# Reading an antibody interface with RsfS

The target is the ribosomal silencing factor RsfS from a Verrucomicrobiota bacterium. Its binding site combines a largely hydrophobic face of β-strands with neighbouring helices and loops that carry both nonpolar and charged side chains.

Target sequence: MSLEGLELARRCHAFADSKKASEPVLLDLRALGGASDFFLIVSGDSEPHLKAIAGEVERGVREECGRRPFRVSGNSASQWVILDYGDVLVHVMHTQKRRFYRLEDLWGDAARLEVG

Starting antibody Fv: VH: QVQLVQSGAEVKKPGASVKVSCKASGYTFTNSFIHWVRQAPGQGLEWMGYIYPKDGRTKYAQNFQDRVTMTRDTSISTAYMELSRLRSDDTAVYYCARDLVGVLPHTMAYWGQGTTVTVSS VL: DIVMSQSPSSLSASVGDRVTITCKSSQSDDDDDNDELALAWYQQKPGKSPKLLIYWASYRASGVPDRFSGSGSGTDFTLTISSLQPEDFATYYCQQASQYGTFGQGTKLEIK

A model of the two together, with the target as the first chain:
Amino acid sequence: MSLEGLELARRCHAFADSKKASEPVLLDLRALGGASDFFLIVSGDSEPHLKAIAGEVERGVREECGRRPFRVSGNSASQWVILDYGDVLVHVMHTQKRRFYRLEDLWGDAARLEVG
Amino acid sequence: QVQLVQSGAEVKKPGASVKVSCKASGYTFTNSFIHWVRQAPGQGLEWMGYIYPKDGRTKYAQNFQDRVTMTRDTSISTAYMELSRLRSDDTAVYYCARDLVGVLPHTMAYWGQGTTVTVSS
Amino acid sequence: DIVMSQSPSSLSASVGDRVTITCKSSQSDDDDDNDELALAWYQQKPGKSPKLLIYWASYRASGVPDRFSGSGSGTDFTLTISSLQPEDFATYYCQQASQYGTFGQGTKLEIK
């Protein structure tokens, strides 16, 4: 019943999309030994929007996928939230913070996957 | 496994230039940042800048801006750092380092062995 | 430019001790320079390259023992070694990894 890996990552995107998250990117890090197997990166444009996106991902993954994050780091006030499910990391970033860190740099060696 | 192997030690006179190489293996060279960090004897770590090998763009620390050039040759997976108008206080160990994929570009997970550059008359 | 200040500059301790090293970032007109997740810790032994210990302020890098932990928020960050081992005597650096790769000045941890 509990979803894992790529399927979990795609479900996370669907939950984020239901709150109108923008610029989704799904990265497969398995060949690189990165911080997790999959990264989903999405953006919002205000503190309440980030909170809504992160909250819906957390709620949806809990209720429909049977998973809870091992850790939640950052917060909407800091414009960057990480939902850590172990095999999937969900980055919810303000568009300005995302531009500041130049997201293409975070995606270096990783395979970019279709979100669906 | 990821490896960064640097060129050997250099002895230079004041006013000269030095070019240190950093050959990467164990990953796709063009998809990760290469940073250069130096350490003078008995001193701390000093970030000099980075290059993104895919497109060659660079960012330099302010105090190196007018003397440092970072380049790469993607055909041999090698990054270079050249420091010009050397002074005796440029004597240091120079490191190349690669970022941790999926984190911030300045988070340096893989380091070369270091290259000692000595500047003396 | 942001400045990373570490405290103490040096520290003597015995095996088994709990050790705490702090790192403070200077205030900046640019709030992005003080991003809490953009904080890393490194260990360096004499004659060796630095080793990444902690990223995102509190995440242990691969292969780093559980006795190392990072914490902090705002401009104040802490590296803790819960039970010091002989191999932990080294110099420790914090780093602001956001806009520039600025390092703290280092904290040398010595055997008592």
């Amino acid at each position: 019943m509990s979803l894992e890996g790529l399927e979990l990552a795609r479900r996370c995107h669907a939950f984020a999309d239901s709150k109108k998250a923008s610029e989704p990117v799904l990265l497969d890090l398995r060949a690189l030994g990165g911080a997790s197997d999959f990264f989903l990166i999405v953006s919002g444009d205000s503190e309440p929007h980030l909170k809504a996106i992160a909250g819906e991902v957390e709620r949806g993954v809990r209720e429909e996928c049977g998973r809870r994050p091992f850790r939640v780091s950052g917060n909407s006030a800091s414009q960057w939230v990480i939902l850590d499910y172990g095999d999937v990391l969900v980055h919810v970033m303000h568009t300005q913070k995302r531009r500041f860190y130049r997201l293409e740099d975070l995606w270096g060696d990783a395979a970019r996957l279709e979100v669906g | 496994q990821v490896q960064l192997v640097q060129s050997g030690a250099e002895v230079k006179k004041p006013g000269a230039s030095v070019k240190v190489s950093c050959k990467a293996s164990g990953y796709t060279f063009t998809n990760s940042f290469i940073h250069w960090v130096r350490q003078a004897p008995g001193q701390g770590l000093e970030w000099m800048g980075y290059i993104y090998p895919k497109d060659g763009r660079t960012k330099y620390a302010q105090n190196f801006q007018d003397r440092v050039t970072m380049t790469r040759d993607t055909s041999i997976s090698t990054a270079y750092m050249e420091l010009s108008r050397l002074r005796s206080d440029d004597t240091a160990v120079y490191y190349c380092a690669r970022d941790l994929v999926g984190v911030l570009p300045h988070t340096m997970a893989y380091w070369g062995q270091g290259t000692t550059v000595t500047v003396s008359s | 430019d942001i400045v990373m200040s570490q405290s103490p500059s040096s520290l003597s301790a015995s095996v088994g001790d709990r050790v705490t090293i702090t790192c403070k970032s200077s205030q900046s007109d640019d709030d992005d320079d003080n991003d809490e997740l953009a904080l890393a810790w490194y260990q360096q032994k004499p004659g060796k390259s630095p080793k990444l210990l902690i990223y995102w302020a509190s995440y242990r890098a691969s292969g780093v023992p559980d006795r190392f932990s990072g914490s902090g928020s705002g401009t104040d960050f802490t590296l803790t070694i819960s039970s010091l081992q002989p191999e932990d005597f080294a110099t420790y650096y914090c780093q602001q990894a956001s806009q520039y790769g600025t390092f703290g000045q280092g904290t040398k941890l010595e055997i008592k």

Antibody residues are marked VH or VL and numbered sequentially along each chain; unmarked residues belong to RsfS. All structures and binding outcomes here are computed, and none has been measured.

## The polar edge and the strand face

Is binding lost with VH S32->Y and VH R57->D? Prediction: no, it is gained, by a wide margin.

Neither original residue holds a steady contact. VH Y32 lies against G108 and D109 and hydrogen-bonds to the latter, while VH D57 forms a salt bridge with R102. Longer reach and complementary charge may both help. This variant becomes the current lead.

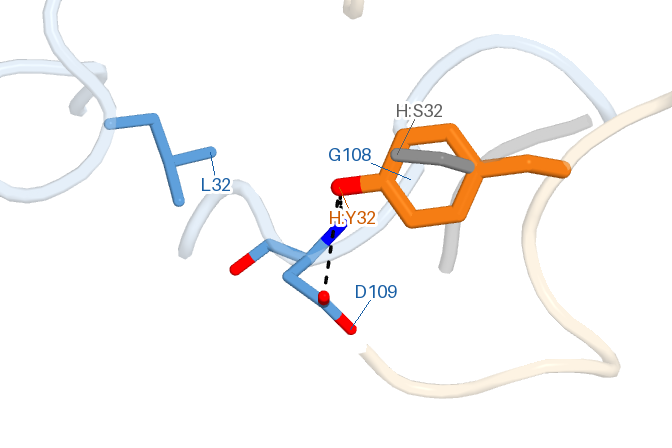
VH S32->Y beside L32, G108 and D109, with the old side chain gray, the new one orange and target residues blue. In every panel, a dashed line is a polar contact in that particular model; the description keeps to bonds found in a majority of the models.

What is the expected binding outcome of VL W56->V? Prediction: probably much diminished binding.

The tryptophan spans F39, W80, I82, L89 and H91 on the strands. With valine, the complex cannot be modelled reliably, plausibly because so small a side chain cannot cover this broad patch. The tryptophan stays.

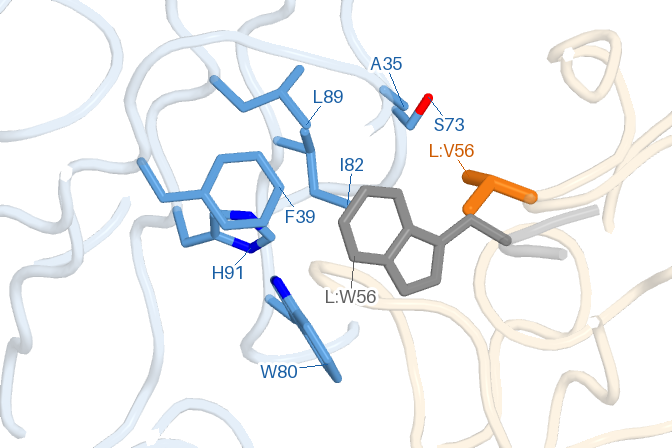
VL W56->V with F39, W80, I82, L89 and H91.

Are VH F33->G and VL D32->S together enhancing, neutral or detrimental for affinity? Prediction: roughly neutral.

VH F33 rests on R102, D105 and L106, whereas glycine only grazes L106. VL S32 turns a faint contact with K97 into a backbone hydrogen bond, and VH Y52 gains contacts with the phenylalanine's former partners, perhaps compensating. Neither change is kept.

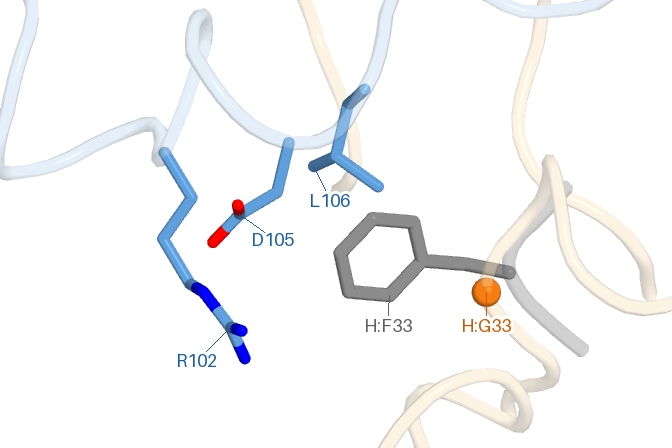
VH F33->G with R102, D105 and L106.

What verdict would you give VH N31->Q with VL Y59->G? Prediction: unfavourable; binding drops sharply.

In the current lead, VH N31 touches G108 and hydrogen-bonds to D109; VL Y59 lies against R71 and hydrogen-bonds to D84. The variant has no dependable placement. Removing the aromatic ring may be costly, but either change could be responsible, and both are dropped.

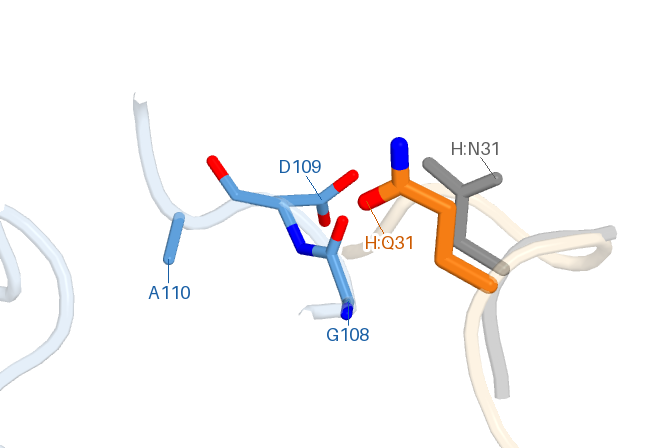
VH N31->Q near G108, D109 and A110, with the variant laid onto the earlier design's pose.

Which direction does affinity move with VH N31->G and VH V101->P? Prediction: hardly anywhere; it stays about level.

Glycine gives up the D109 hydrogen bond and just brushes D105 and G108. Proline replaces valine's packing against L29 and L32 with light touches on L32 and W107. Neither original side chain seems essential, though the current lead stands.

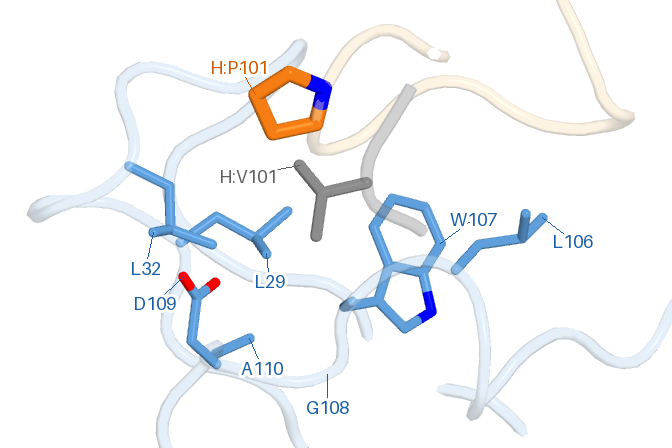
VH V101->P with L29, L32 and W107.

## Around Y101 and W80

Suppose someone swaps in VL S98->M. Is that an upgrade for binding? Prediction: no, a large downgrade.

Both side chains contact Y101, but with methionine, VL D35 loses its hydrogen bond to Y101, VL W56 loses W80, and VH V101 loses L29. The extra bulk may shift the surrounding interface. Serine stays.

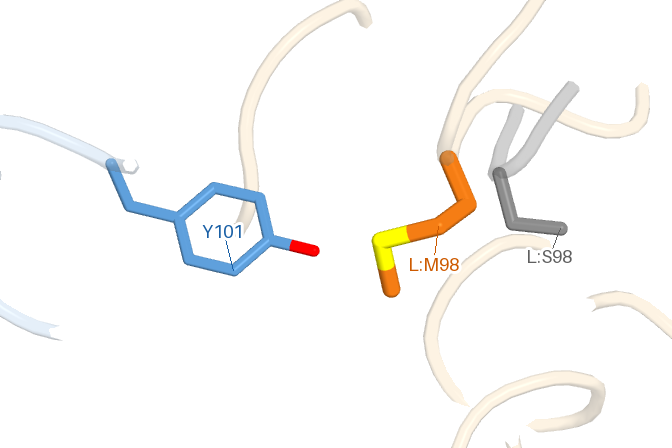
VL S98->M beside Y101, with the old binder laid onto the new pose.

Is binding lost with VL D35->N? Prediction: no, it is gained.

Aspartate forms a salt bridge with K97 and both packs against and hydrogen-bonds to Y101. Asparagine gives up the bridge, keeps a hydrogen bond to Y101 and adds one to the S78 backbone. Its amide can donate hydrogen bonds as well as accept them, which may suit this spot better than a charge. Nearby, VL Q99 gains F100 while VL S98 loses Y101. This variant becomes the current lead.

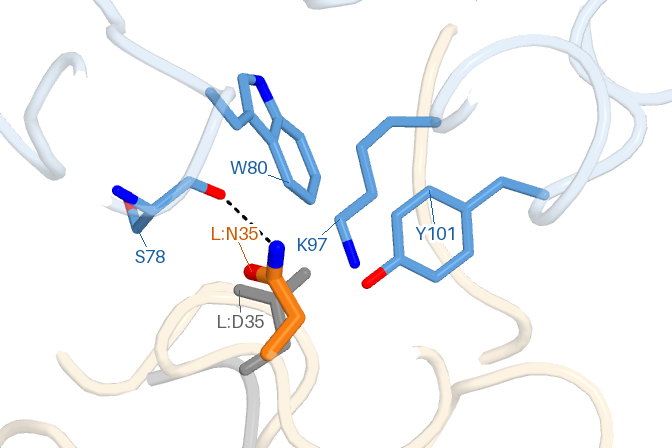
VL D35->N with S78, W80, K97 and Y101.

What should we expect from VH Y52->P with VH P105->S? Prediction: probably diminished binding.

VH Y52's packing against D105 gives way to a faint touch on R102. VH P105 sits against W80 and Y101, while serine only skims W80 and L106. VH D55 also comes close to the like-charged D105. Looser packing and repulsion could both contribute, and neither change is kept.

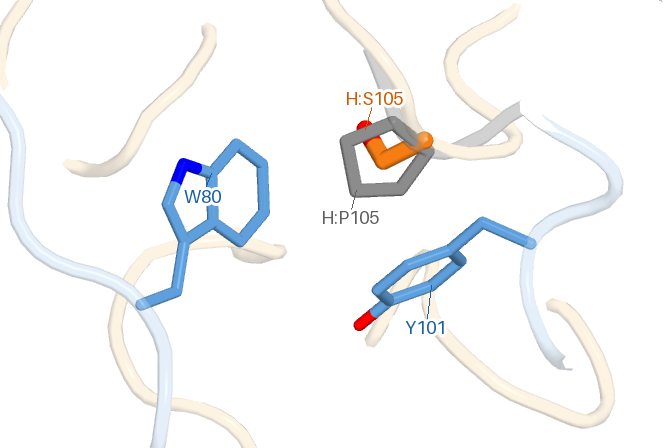
VH P105->S with W80 and Y101.

## CDR-H3 and its neighbouring loops

Is VH V103->L enhancing, neutral or detrimental for affinity? Prediction: strongly detrimental.

Valine nestles against I41 and L103; with leucine, no trustworthy binding arrangement emerges. Both are hydrophobic, so the likely issue is shape, with little room for a longer side chain. Valine stays.

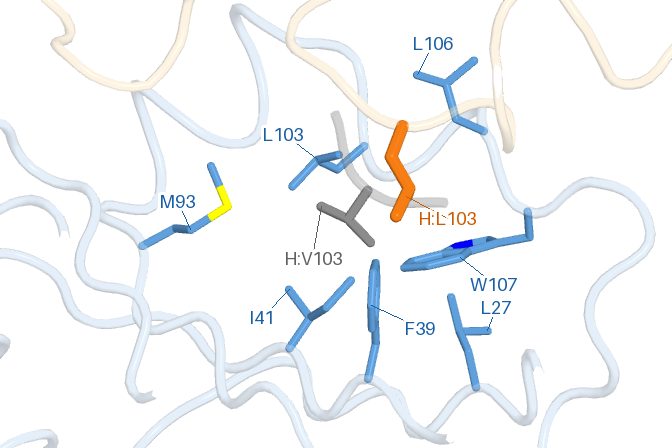
VH V103->L with I41, M93, L103 and L106.

What verdict would you give VH V101->P with VH L104->T? Prediction: unfavourable; binding falls steeply.

Proline loosens the contact with L32. VH L104 only brushes L106 in the current lead, whereas threonine settles against W80, and VL W56 loses its own W80 contact. Since the proline is tolerated in an earlier pairing, suspicion falls on the smaller, more polar threonine, though it is never tested alone. Both changes are dropped.

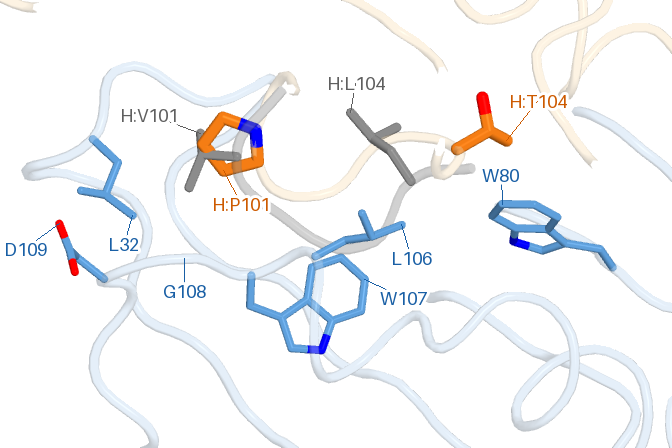
VH V101->P and VH L104->T with L32, W80, L106 and W107.

Which direction does affinity move with VH Y27->K and VL D31->Q? Prediction: far downward.

The first change removes a marginal contact with D109, and the second adds one with K97, which explains little. The harm may be indirect: VH Y32 loses its G108 packing and its bond to the D109 backbone, and VH F33 loses D105. The current lead stands.

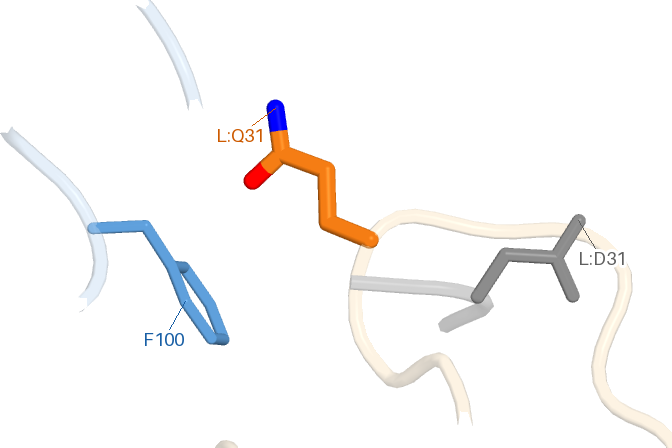
VL D31->Q with F100.

Suppose someone swaps in VH D57->E and VH G102->N. Is that an upgrade for binding? Prediction: no, a severe downgrade.

VH D57 pairs with R102, and VH G102 bonds backbone to backbone with L106. The variant cannot be placed with confidence. Glutamate preserves the charge, so crowding at the former glycine is a plausible cause, although the longer acid may also fit poorly. Neither change is kept.

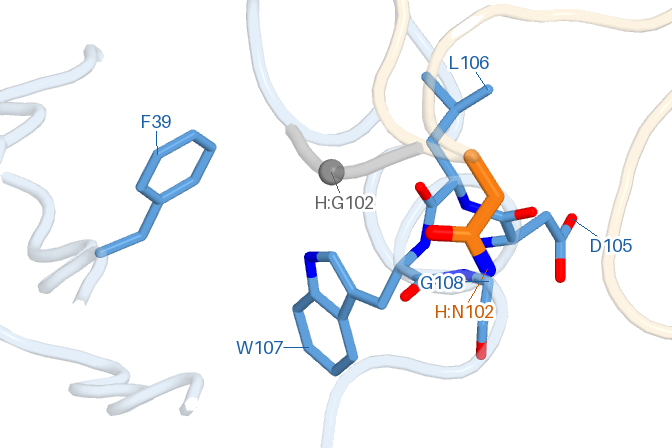
VH G102->N near D105, L106 and W107, with the variant laid onto the earlier design's pose.

Is binding lost with VH D99->N and VL Y55->L? Prediction: no, it is gained.

Direct contacts hardly explain this. VH position 99 grazes L106 either way, and the VL framework change removes a slight touch on A35. Elsewhere, VH V101 gains W107 and VH V103 gains W80 and M93, although hydrogen bonds to D109 and D84 disappear. The pair may help CDR-H3 settle more snugly, and this variant becomes the current lead.

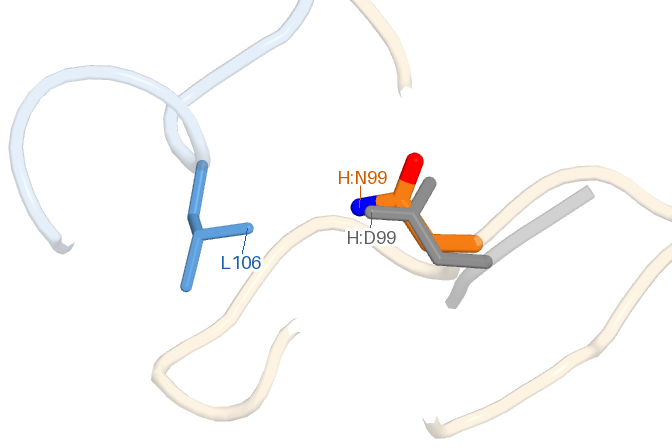
VH D99->N beside L106.

What is the expected binding outcome of VH Y32->S? Prediction: probably much diminished binding.

Tyrosine covers G108 and D109 and bonds to the D109 backbone; serine scarcely reaches G108. VH V103 also loses W80, H91 and M93. This reversal isolates the tyrosine's contribution and suggests that it steadies more than its own patch. Tyrosine stays.

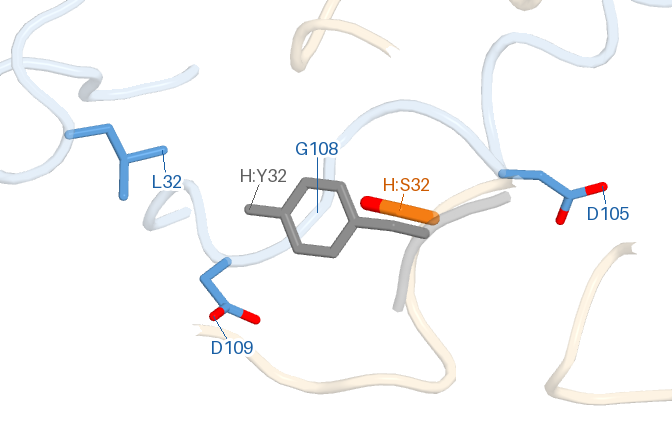
VH Y32->S with L32, D105, G108 and D109.

## The whole interface

The best design carries VH S32->Y, VH R57->D, VH D99->N, VL D35->N and VL Y55->L, and is predicted to bind far better than the start.

Final sequence: VH: QVQLVQSGAEVKKPGASVKVSCKASGYTFTNYFIHWVRQAPGQGLEWMGYIYPKDGDTKYAQNFQDRVTMTRDTSISTAYMELSRLRSDDTAVYYCARNLVGVLPHTMAYWGQGTTVTVSS VL: DIVMSQSPSSLSASVGDRVTITCKSSQSDDDDDNNELALAWYQQKPGKSPKLLILWASYRASGVPDRFSGSGSGTDFTLTISSLQPEDFATYYCQQASQYGTFGQGTKLEIK

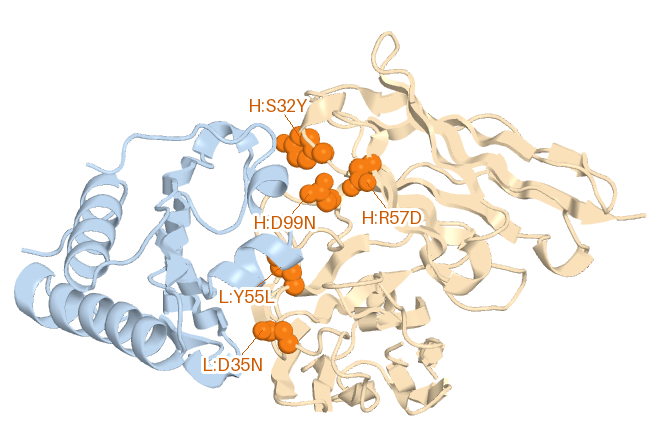
The final complex, with RsfS pale blue, the antibody pale orange and side chains that differ from the start as orange spheres.

The predictions favour two aromatic anchors: VL W56 on the hydrophobic strands and VH Y32 against G108 and D109. They also prefer compact valine at VH 103, small serine at VL 98 beside Y101, and a neutral amide at VL 35.

Evidence from paired changes is less certain. It supports aspartate at VH 57 facing R102, VH N99 together with VL L55, and keeping VH G102, VH L104, VH P105 and the tyrosines at VH 27, VH 52 and VL 59. VH 31, VH 33, VH 101 and VL 32 appear more forgiving.

For this target, the predictions argue against shrinking the anchors or adding bulk at VH 103 and VL 98, even when that bulk is hydrophobic.